User: A tryptophan on one of the target's helices lies amid the binder's hydrophobic side chains. The target is a tetratricopeptide-like helical protein from Eurotiales, and the binder is a 72-residue minibinder.

Target: MARTYAIYTMTHLRAEKPYEASVALKKCWDLQNLTEEQIVNSKYPKHSGNIVLLARVKYTQGWKQEALRLASRTISIRREVYGDKGPRVADSMFLVARILVTADDNISAAKMLRAIVDMSRGVSEMQGHLARELWFLGASERRLGNAVSVEQFKVEAVNVHNKLSG

Starting binder: SKAKKKAIKAIAKAAKSILKADNPDLSDEEIESLVDSIMPFLKSLDVEMLPGVFKFFKSFNGKQLKELLEFN

Computed backbone of the complex, before any changes:
């Protein structure tokens, strides 16, 4: 039941348990007769979810450069299948932005976050993601010293979230 | 200004409680530091906005709130 272990992987990642996530992810692949090398090197659209999970595991383990490489590849894969916009492409781009923030590359992070925010504002299915995108954009702009828009992005994040939760 | 200070204290208290519940490896000093980092933002807001911020922070579990406050 490979899907069950993908769910366990996500659960462990949310709990910040990278070893448990790694074990569950390997079981997910074993049930599909896939190796880590096949996933690491894959360009197939059907593997993009597995590559994202691996990138999240590597990120949680502290392997930031490897996580960035994997996550960036998923942007390219998902754009080819889903087009330049949409929730799956945006999810991959947000993972890249989070990695860039932790690597203190706020110029690159802010550029990515602006693109994701612009993509999300007019799309109803992306409103659930928009609040965190705005908050992280505010954080990246603050770290760059761009104080004018920082509070506005944080306020907008609060307002977007509270509209959805009612 | 007294109502605003009370509301900010309530938000800070709730944030500390949420962080503590899901982050047993954070010290009280680390939790205080995270919550202190958001005080300039809270103080910059009109008092009418503070209930919305309270609701926003309460919507997160402690792992999520930790990330949110680390990158504010």
């Amino acid at each position: 039941m490979a899907r069950t272990y993908a769910i366990y992987t996500m659960t462990h990642l949310r709990a910040e348990k990278p070893y448990e996530a790694s074990v569950a992810l390997k079981k997910c692949w074993d049930l599909q007769n896939l190796t880590e090398e096949q996933i690491v090197n894959s360009k197939y659209p059907k593997h993009s979810g597995n590559i994202v999970l691996l990138a999240r595991v590597k990120y949680t383990q502290g392997w930031k450069q490897e996580a960035l490489r994997l996550a960036s590849r998923t942007i390219s894969i998902r754009r080819e299948v889903y087009g330049d916009k949409g929730p799956r492409v945006a999810d991959s781009m947000f993972l890249v932005a989070r990695i860039l923030v932790t690597a203190d590359d706020n110029i690159s992070a802010a550029k990515m976050l602006r693109a994701i925010v612009d993509m999300s504002r007019g799309v109803s299915e992306m409103q659930g993601h928009l609040a965190r995108e705005l908050w992280f954009l505010g954080a990246s702009e603050r770290r760059l010293g761009n104080a004018v828009s920082v509070e506005q992005f944080k306020v907008e994040a609060v307002n977007v979230h509270n509209k959805l939760s009612g | 200004s007294k109502a605003k200070k009370k509301a900010i204290k309530a938000i800070a208290k709730a944030a500390k409680s949420i962080l503590k519940a899901d982050n047993p490896d954070l010290s009280d000093e680390e939790i205080e530091s995270l919550v202190d980092s958001i005080m300039p933002f809270l103080k910059s807001l009109d008092v009418e906005m503070l209930p919305g911020v309270f609701k926003f922070f309460k919507s997160f579990n402690g792992k999520q709130l930790k990330e949110l406050l680390e990158f504010n």

How should I read this site?

Model: That tryptophan is the target's W135, touched by binder residues I38, F41, F56, F57, L68 and N72. Nearby, the target offers nonpolar V155 and V158 and charged E16, R98 and K154. All structures and binding changes here come from computation, not experiment. Each mutant is compared with the parent, the best design so far.

User: The binder's G52, in helix 3, hydrogen-bonds through its backbone to the target's N162. Is G52N predicted to bind more weakly or more strongly?

Model: More strongly, by prediction, so it becomes the parent. The backbone bond stays, and the binder's M49 and F60 gain the target's V158 and H161, though binder F71 loses R143. Asparagine may steady the helix better than flexible glycine.

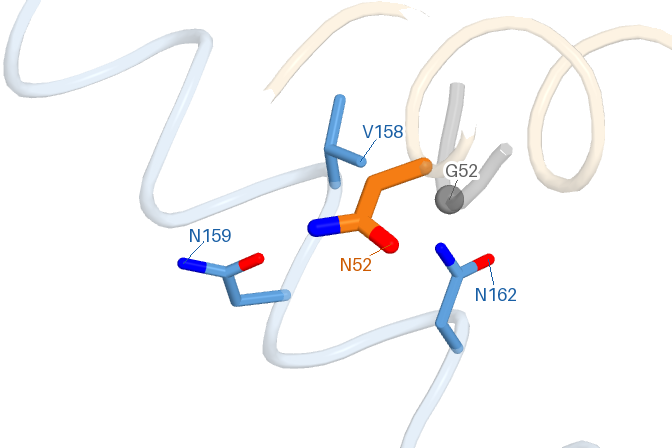
G52N near target V158, N159 and N162, with the old side chain gray, the new one orange and target residues blue. Each close-up shows one of several predicted models, with close polar atoms joined by dashes; only those that persist from model to model count as bonds in the text.

User: Binder K55, in helix 3, rests on the target's N162 and hydrogen-bonds to its G166 backbone. Does K55T retain, exceed or fall short of the parent's predicted binding?

Model: It is predicted to fall short. Threonine only grazes the target's H161, and probably lacks the reach to replace lysine's bond.

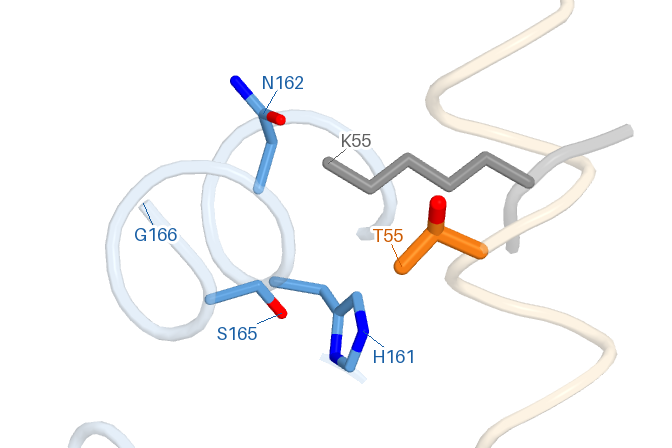
K55T near target H161, N162 and G166.

User: Is K55M, replacing that same lysine, expected to improve binding?

Model: No, predicted binding worsens. Methionine merely brushes the target's H161 and N162. Length alone seems insufficient, which suggests that lysine's hydrogen-bonding amine matters.

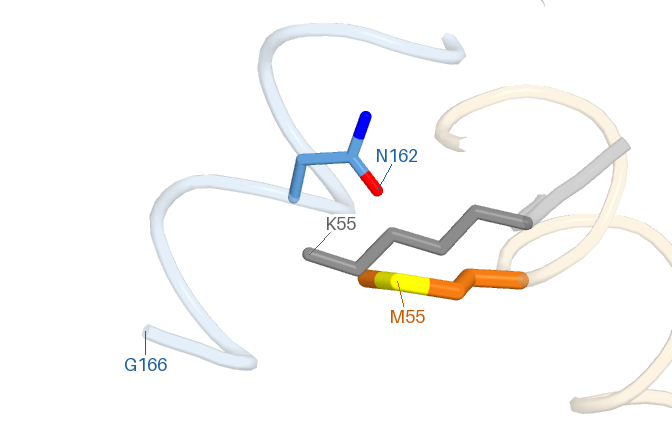
K55M near target N162 and G166.

User: One mutant combines F41I, N52Q, F56N and E67G. In the parent, F41 in helix 2 touches the target's W135, K154 and V155, and N52 bonds to N162. F56 in helix 3 lies against W135, V158 and H161, while E67 in helix 4 pairs with R98 and touches F136. Is predicted binding weaker or stronger?

Model: Much weaker, most likely, with no reliable modelled arrangement. Removing aromatic rings and a salt bridge could be costly, but these swaps can't be judged separately here.

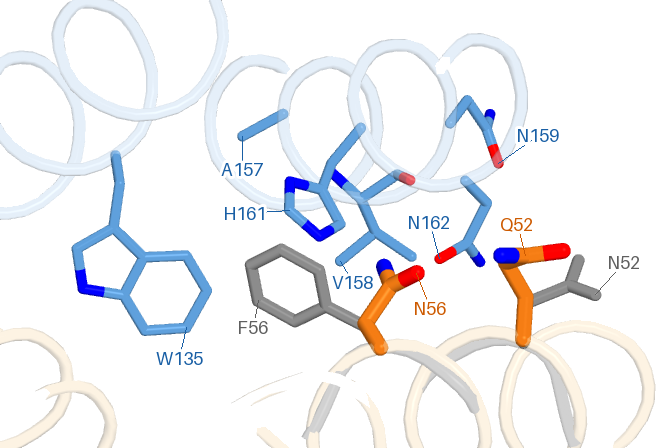
F56N and N52Q overlaid on the parent's pose, near target W135, V158, H161 and N162.

User: What about F56L, S59T, L68V and N72D together? Besides F56's contacts, binder S59 hydrogen-bonds to the target's H161, and L68 touches and bonds to W135. Terminal N72 touches W135 and makes backbone bonds to R142 and K154. How does the computed binding compare?

Model: It falls far short in the prediction, and the binder's placement is uncertain. Smaller side chains may leave W135 poorly covered, though no single swap is isolated.

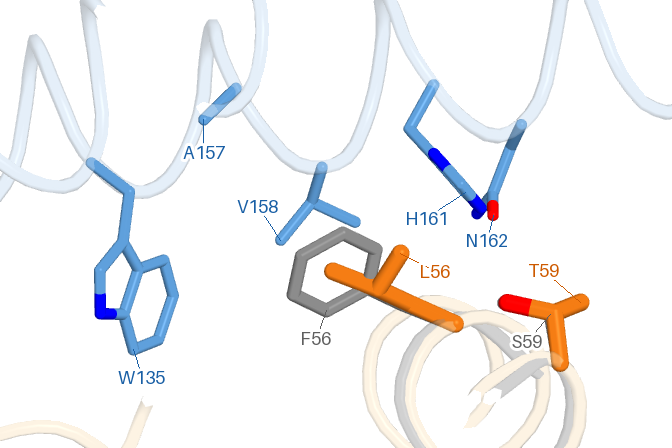
F56L and S59T overlaid on the parent's pose, near target W135, V158 and H161.

User: Do N52E, F60P, E70K and N72D together improve modelled binding? The binder's N52 and N72 make those backbone bonds, loop residue F60 leans on the target's H161, and E70 skims R143.

Model: No, predicted binding is far worse, without a dependable pose. Proline might distort the loop, or lysine repel R143, but the cause is unresolved.

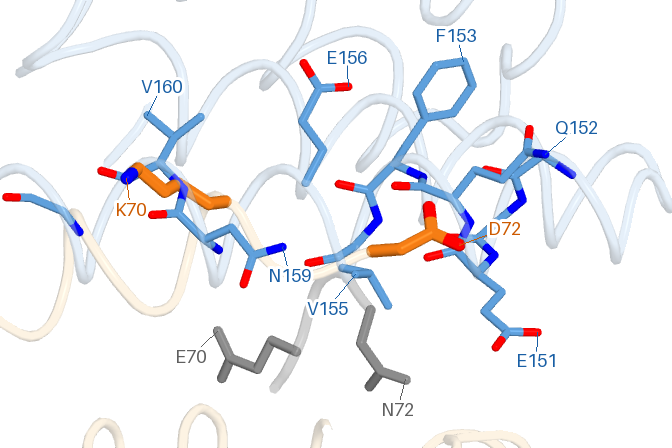
N72D and E70K overlaid on the parent's pose, near target E151, K154 and V155.

User: Would F60V alone, replacing the ring against the target's H161, be expected to bind more weakly or more strongly?

Model: More weakly, the prediction suggests. Valine keeps no lasting target contact, and binder K55 slips off N162. A short, branched side chain probably cannot reach from this loop.

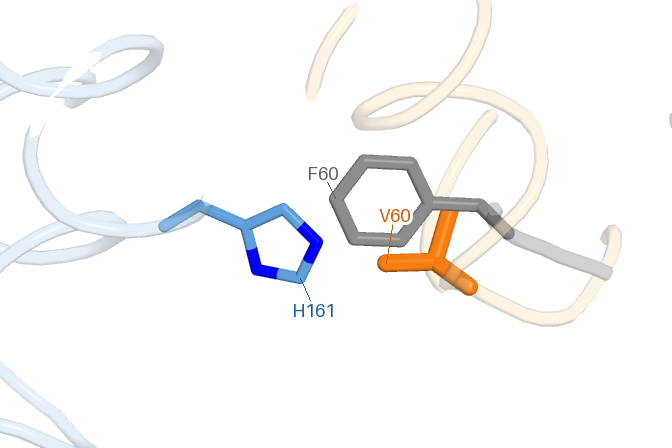
F60V near target H161.

User: Binder N72 touches the target's W135 and bonds to R142 and K154. Does N72Y retain, exceed or fall short of the parent's computed binding?

Model: Its predicted binding falls short. Tyrosine touches the same residues, but the backbone bonds vanish and binder I38 loses W135. The bulky ring may displace the chain's end.

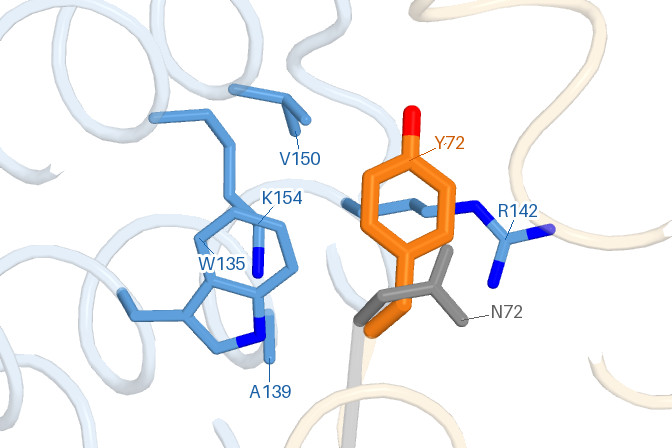
N72Y near target W135, R142 and K154.

User: Are L45I, F56L, F60L and N72A together predicted to improve binding? Binder loop residue L45 touches the target's E151, F56 and F60 both meet H161, and N72 sits by W135.

Model: No, they are predicted to make it much worse, leaving no trustworthy pose. Leucine may be a poor substitute for the flat rings, but the swaps are confounded.

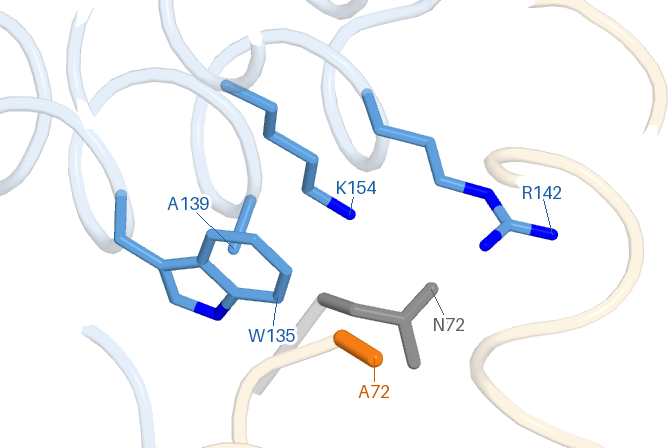
N72A near target W135, R142 and K154.

User: Take F41L, S44T, F56D and E67Y. The binder's F41 and F56 flank the target's W135, S44 grazes E151, and E67 pairs with R98. Is the expected binding weaker or stronger?

Model: Far weaker, by prediction, with no settled binding mode. A charge in the nonpolar patch and the removal of the salt bridge are both plausible causes.

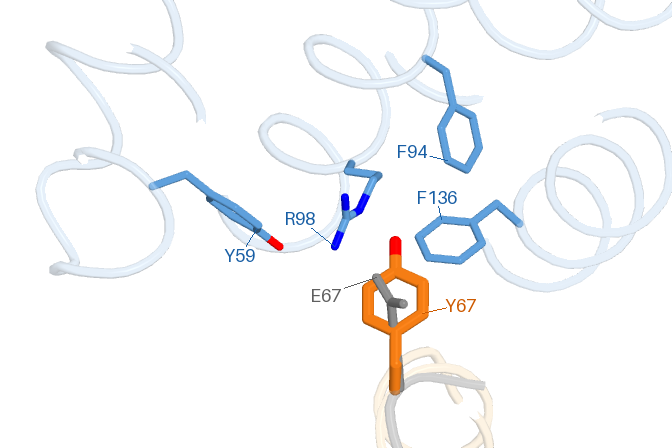
E67Y overlaid on the parent's pose, near target R98 and F136.

User: Binder M49, in helix 3, covers the target's V155 and V158, with N52, F56 and E70 placed as before. Does a mutant with M49H, N52H, F56D and E70L match the parent?

Model: It is expected to fall well short, and its position is unclear. Polar groups probably suit those valines poorly, though this mutant cannot single out a swap.

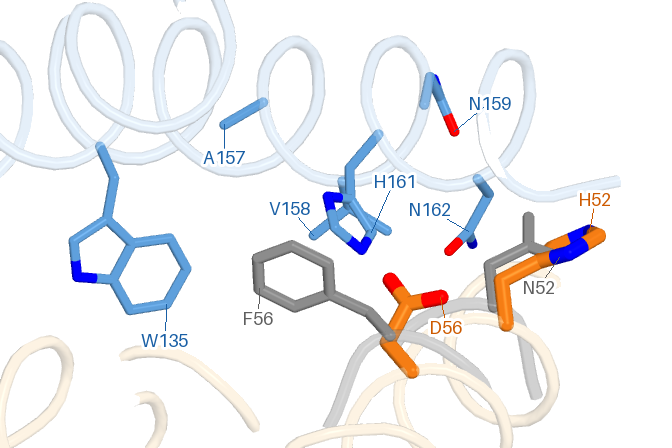
F56D and N52H overlaid on the parent's pose, near target W135, V158 and N162.

User: Does F56N alone, replacing the ring against the target's W135, V158 and H161, improve computed binding?

Model: No, predicted binding is far worse, and no convincing pose remains. This isolates the binder's F56, whose large nonpolar ring appears to anchor the interface. Its loss could also explain the earlier combinations that replaced it.

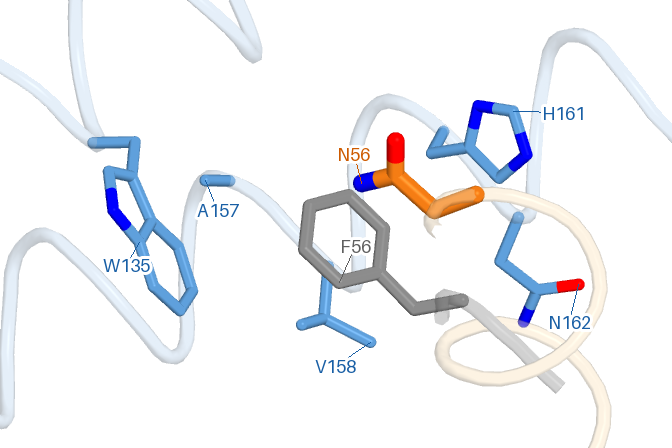
F56N near target W135, V158 and H161.

User: Is N72S, at the binder terminus beside the target's W135, R142 and K154, predicted to bind more weakly or more strongly?

Model: Probably neither; the predictions are roughly equal, so the parent stays. Serine keeps the W135 contact and both backbone bonds. This position seems to work mainly through its backbone, which a small side chain leaves undisturbed.

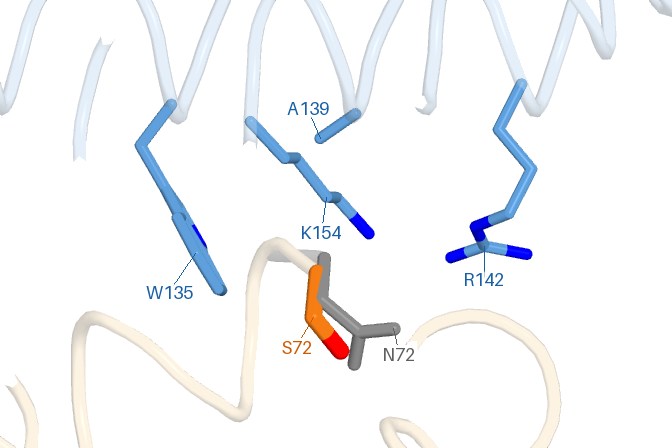
N72S near target W135, R142 and K154.

User: Binder F41 rests on the target's W135, K154 and V155. Does F41N retain, exceed or fall short of the parent's modelled binding?

Model: It falls far short in the model, with no credible placement. Small, polar asparagine presumably cannot cover this surface, suggesting another aromatic anchor.

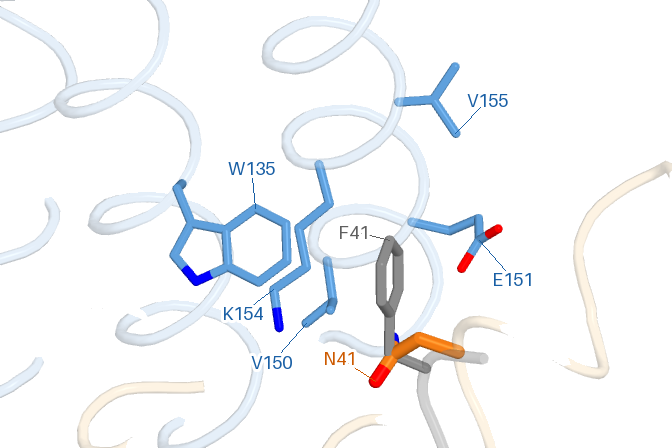
F41N near target W135, K154 and V155.

User: Binder K66, in helix 4, forms a salt bridge with the target's E16. Is K66R expected to improve binding?

Model: No, it is predicted to be about neutral and is not kept. Arginine makes no persistent contact, and binder K63 also loses its bridge to E16. Those bridges therefore seem to contribute little.

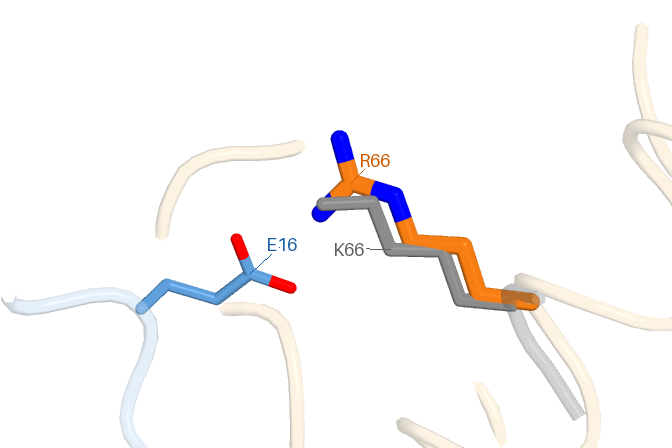
K66R near target E16.

User: Binder F71, in the terminal loop, lies on the target's V101, T102 and F136. Would F71N be expected to bind more weakly or more strongly?

Model: More strongly, the prediction suggests, making it the new parent. Asparagine still touches F136, hydrogen-bonds to R143 and adds a backbone bond to W135. Elsewhere, binder F60 shifts from H161 to R132, and S59 loses its H161 bond. The new polar contacts may suit this edge better than a ring does.

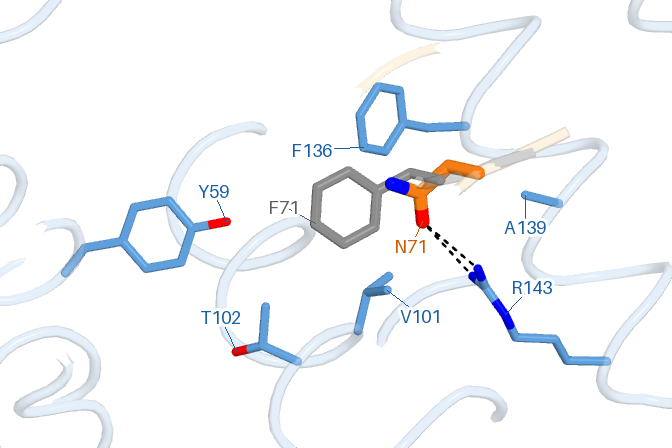
F71N near target V101, T102, F136 and R143.

User: Consider F41W, M49F, L68F and N72S. In this parent, F41 touches the target's W135 and K154, M49 touches V158, L68 and N72 touch W135, and N72 bonds to R142. Does the mutant retain, exceed or fall short of the parent's predicted binding?

Model: It is predicted to exceed it, and all the swaps are kept. The binder's W41 adds the target's E151 and V155, F49 spans V155, V158 and N159, and F68 reaches R132 as well as W135. S72 leaves W135 but bonds to R142 and K154, while binder S59 and F60 regain H161. Larger rings plausibly fill the interface better, although no one swap can take the credit.

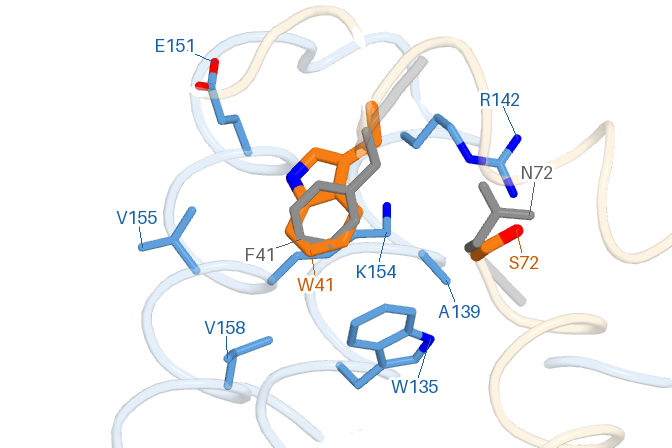
F41W and N72S near target W135, R142, E151, K154 and V155.

User: Which design is best overall?

Model: That last mutant, carrying F41W, M49F, G52N, L68F, F71N and N72S. It is predicted to bind far better than the start, with a confidently modelled interface.

Final binder: SKAKKKAIKAIAKAAKSILKADNPDLSDEEIESLVDSIMPWLKSLDVEFLPNVFKFFKSFNGKQLKEFLENS

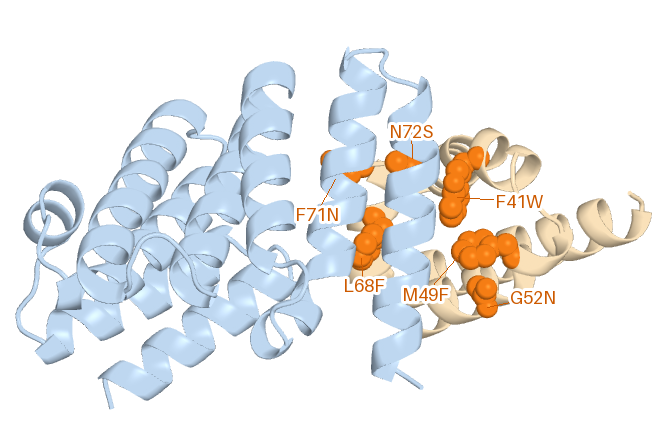
The final complex, with the target pale blue, the binder pale orange and side chains that differ from the start as orange spheres.

User: What does this target want from a binder?

Model: The predictions favor aromatic rings at binder positions 41 and 56, against the target's W135, V155 and V158. Rings also fit at 49 and 68, though the evidence comes only from a combination. Around that core, the predictions favor asparagine at 52, lysine at 55 reaching the target's G166, phenylalanine at 60 by H161, asparagine at 71 bonding to R143, and a small residue at 72 that preserves the backbone bonds. The binder's E67 keeps its bridge to R98 but is never tested alone, and the E16 bridges look dispensable.

The predictions disfavor small polar residues at 41 or 56, threonine or methionine at 55, valine at 60, and a bulky ring at 72.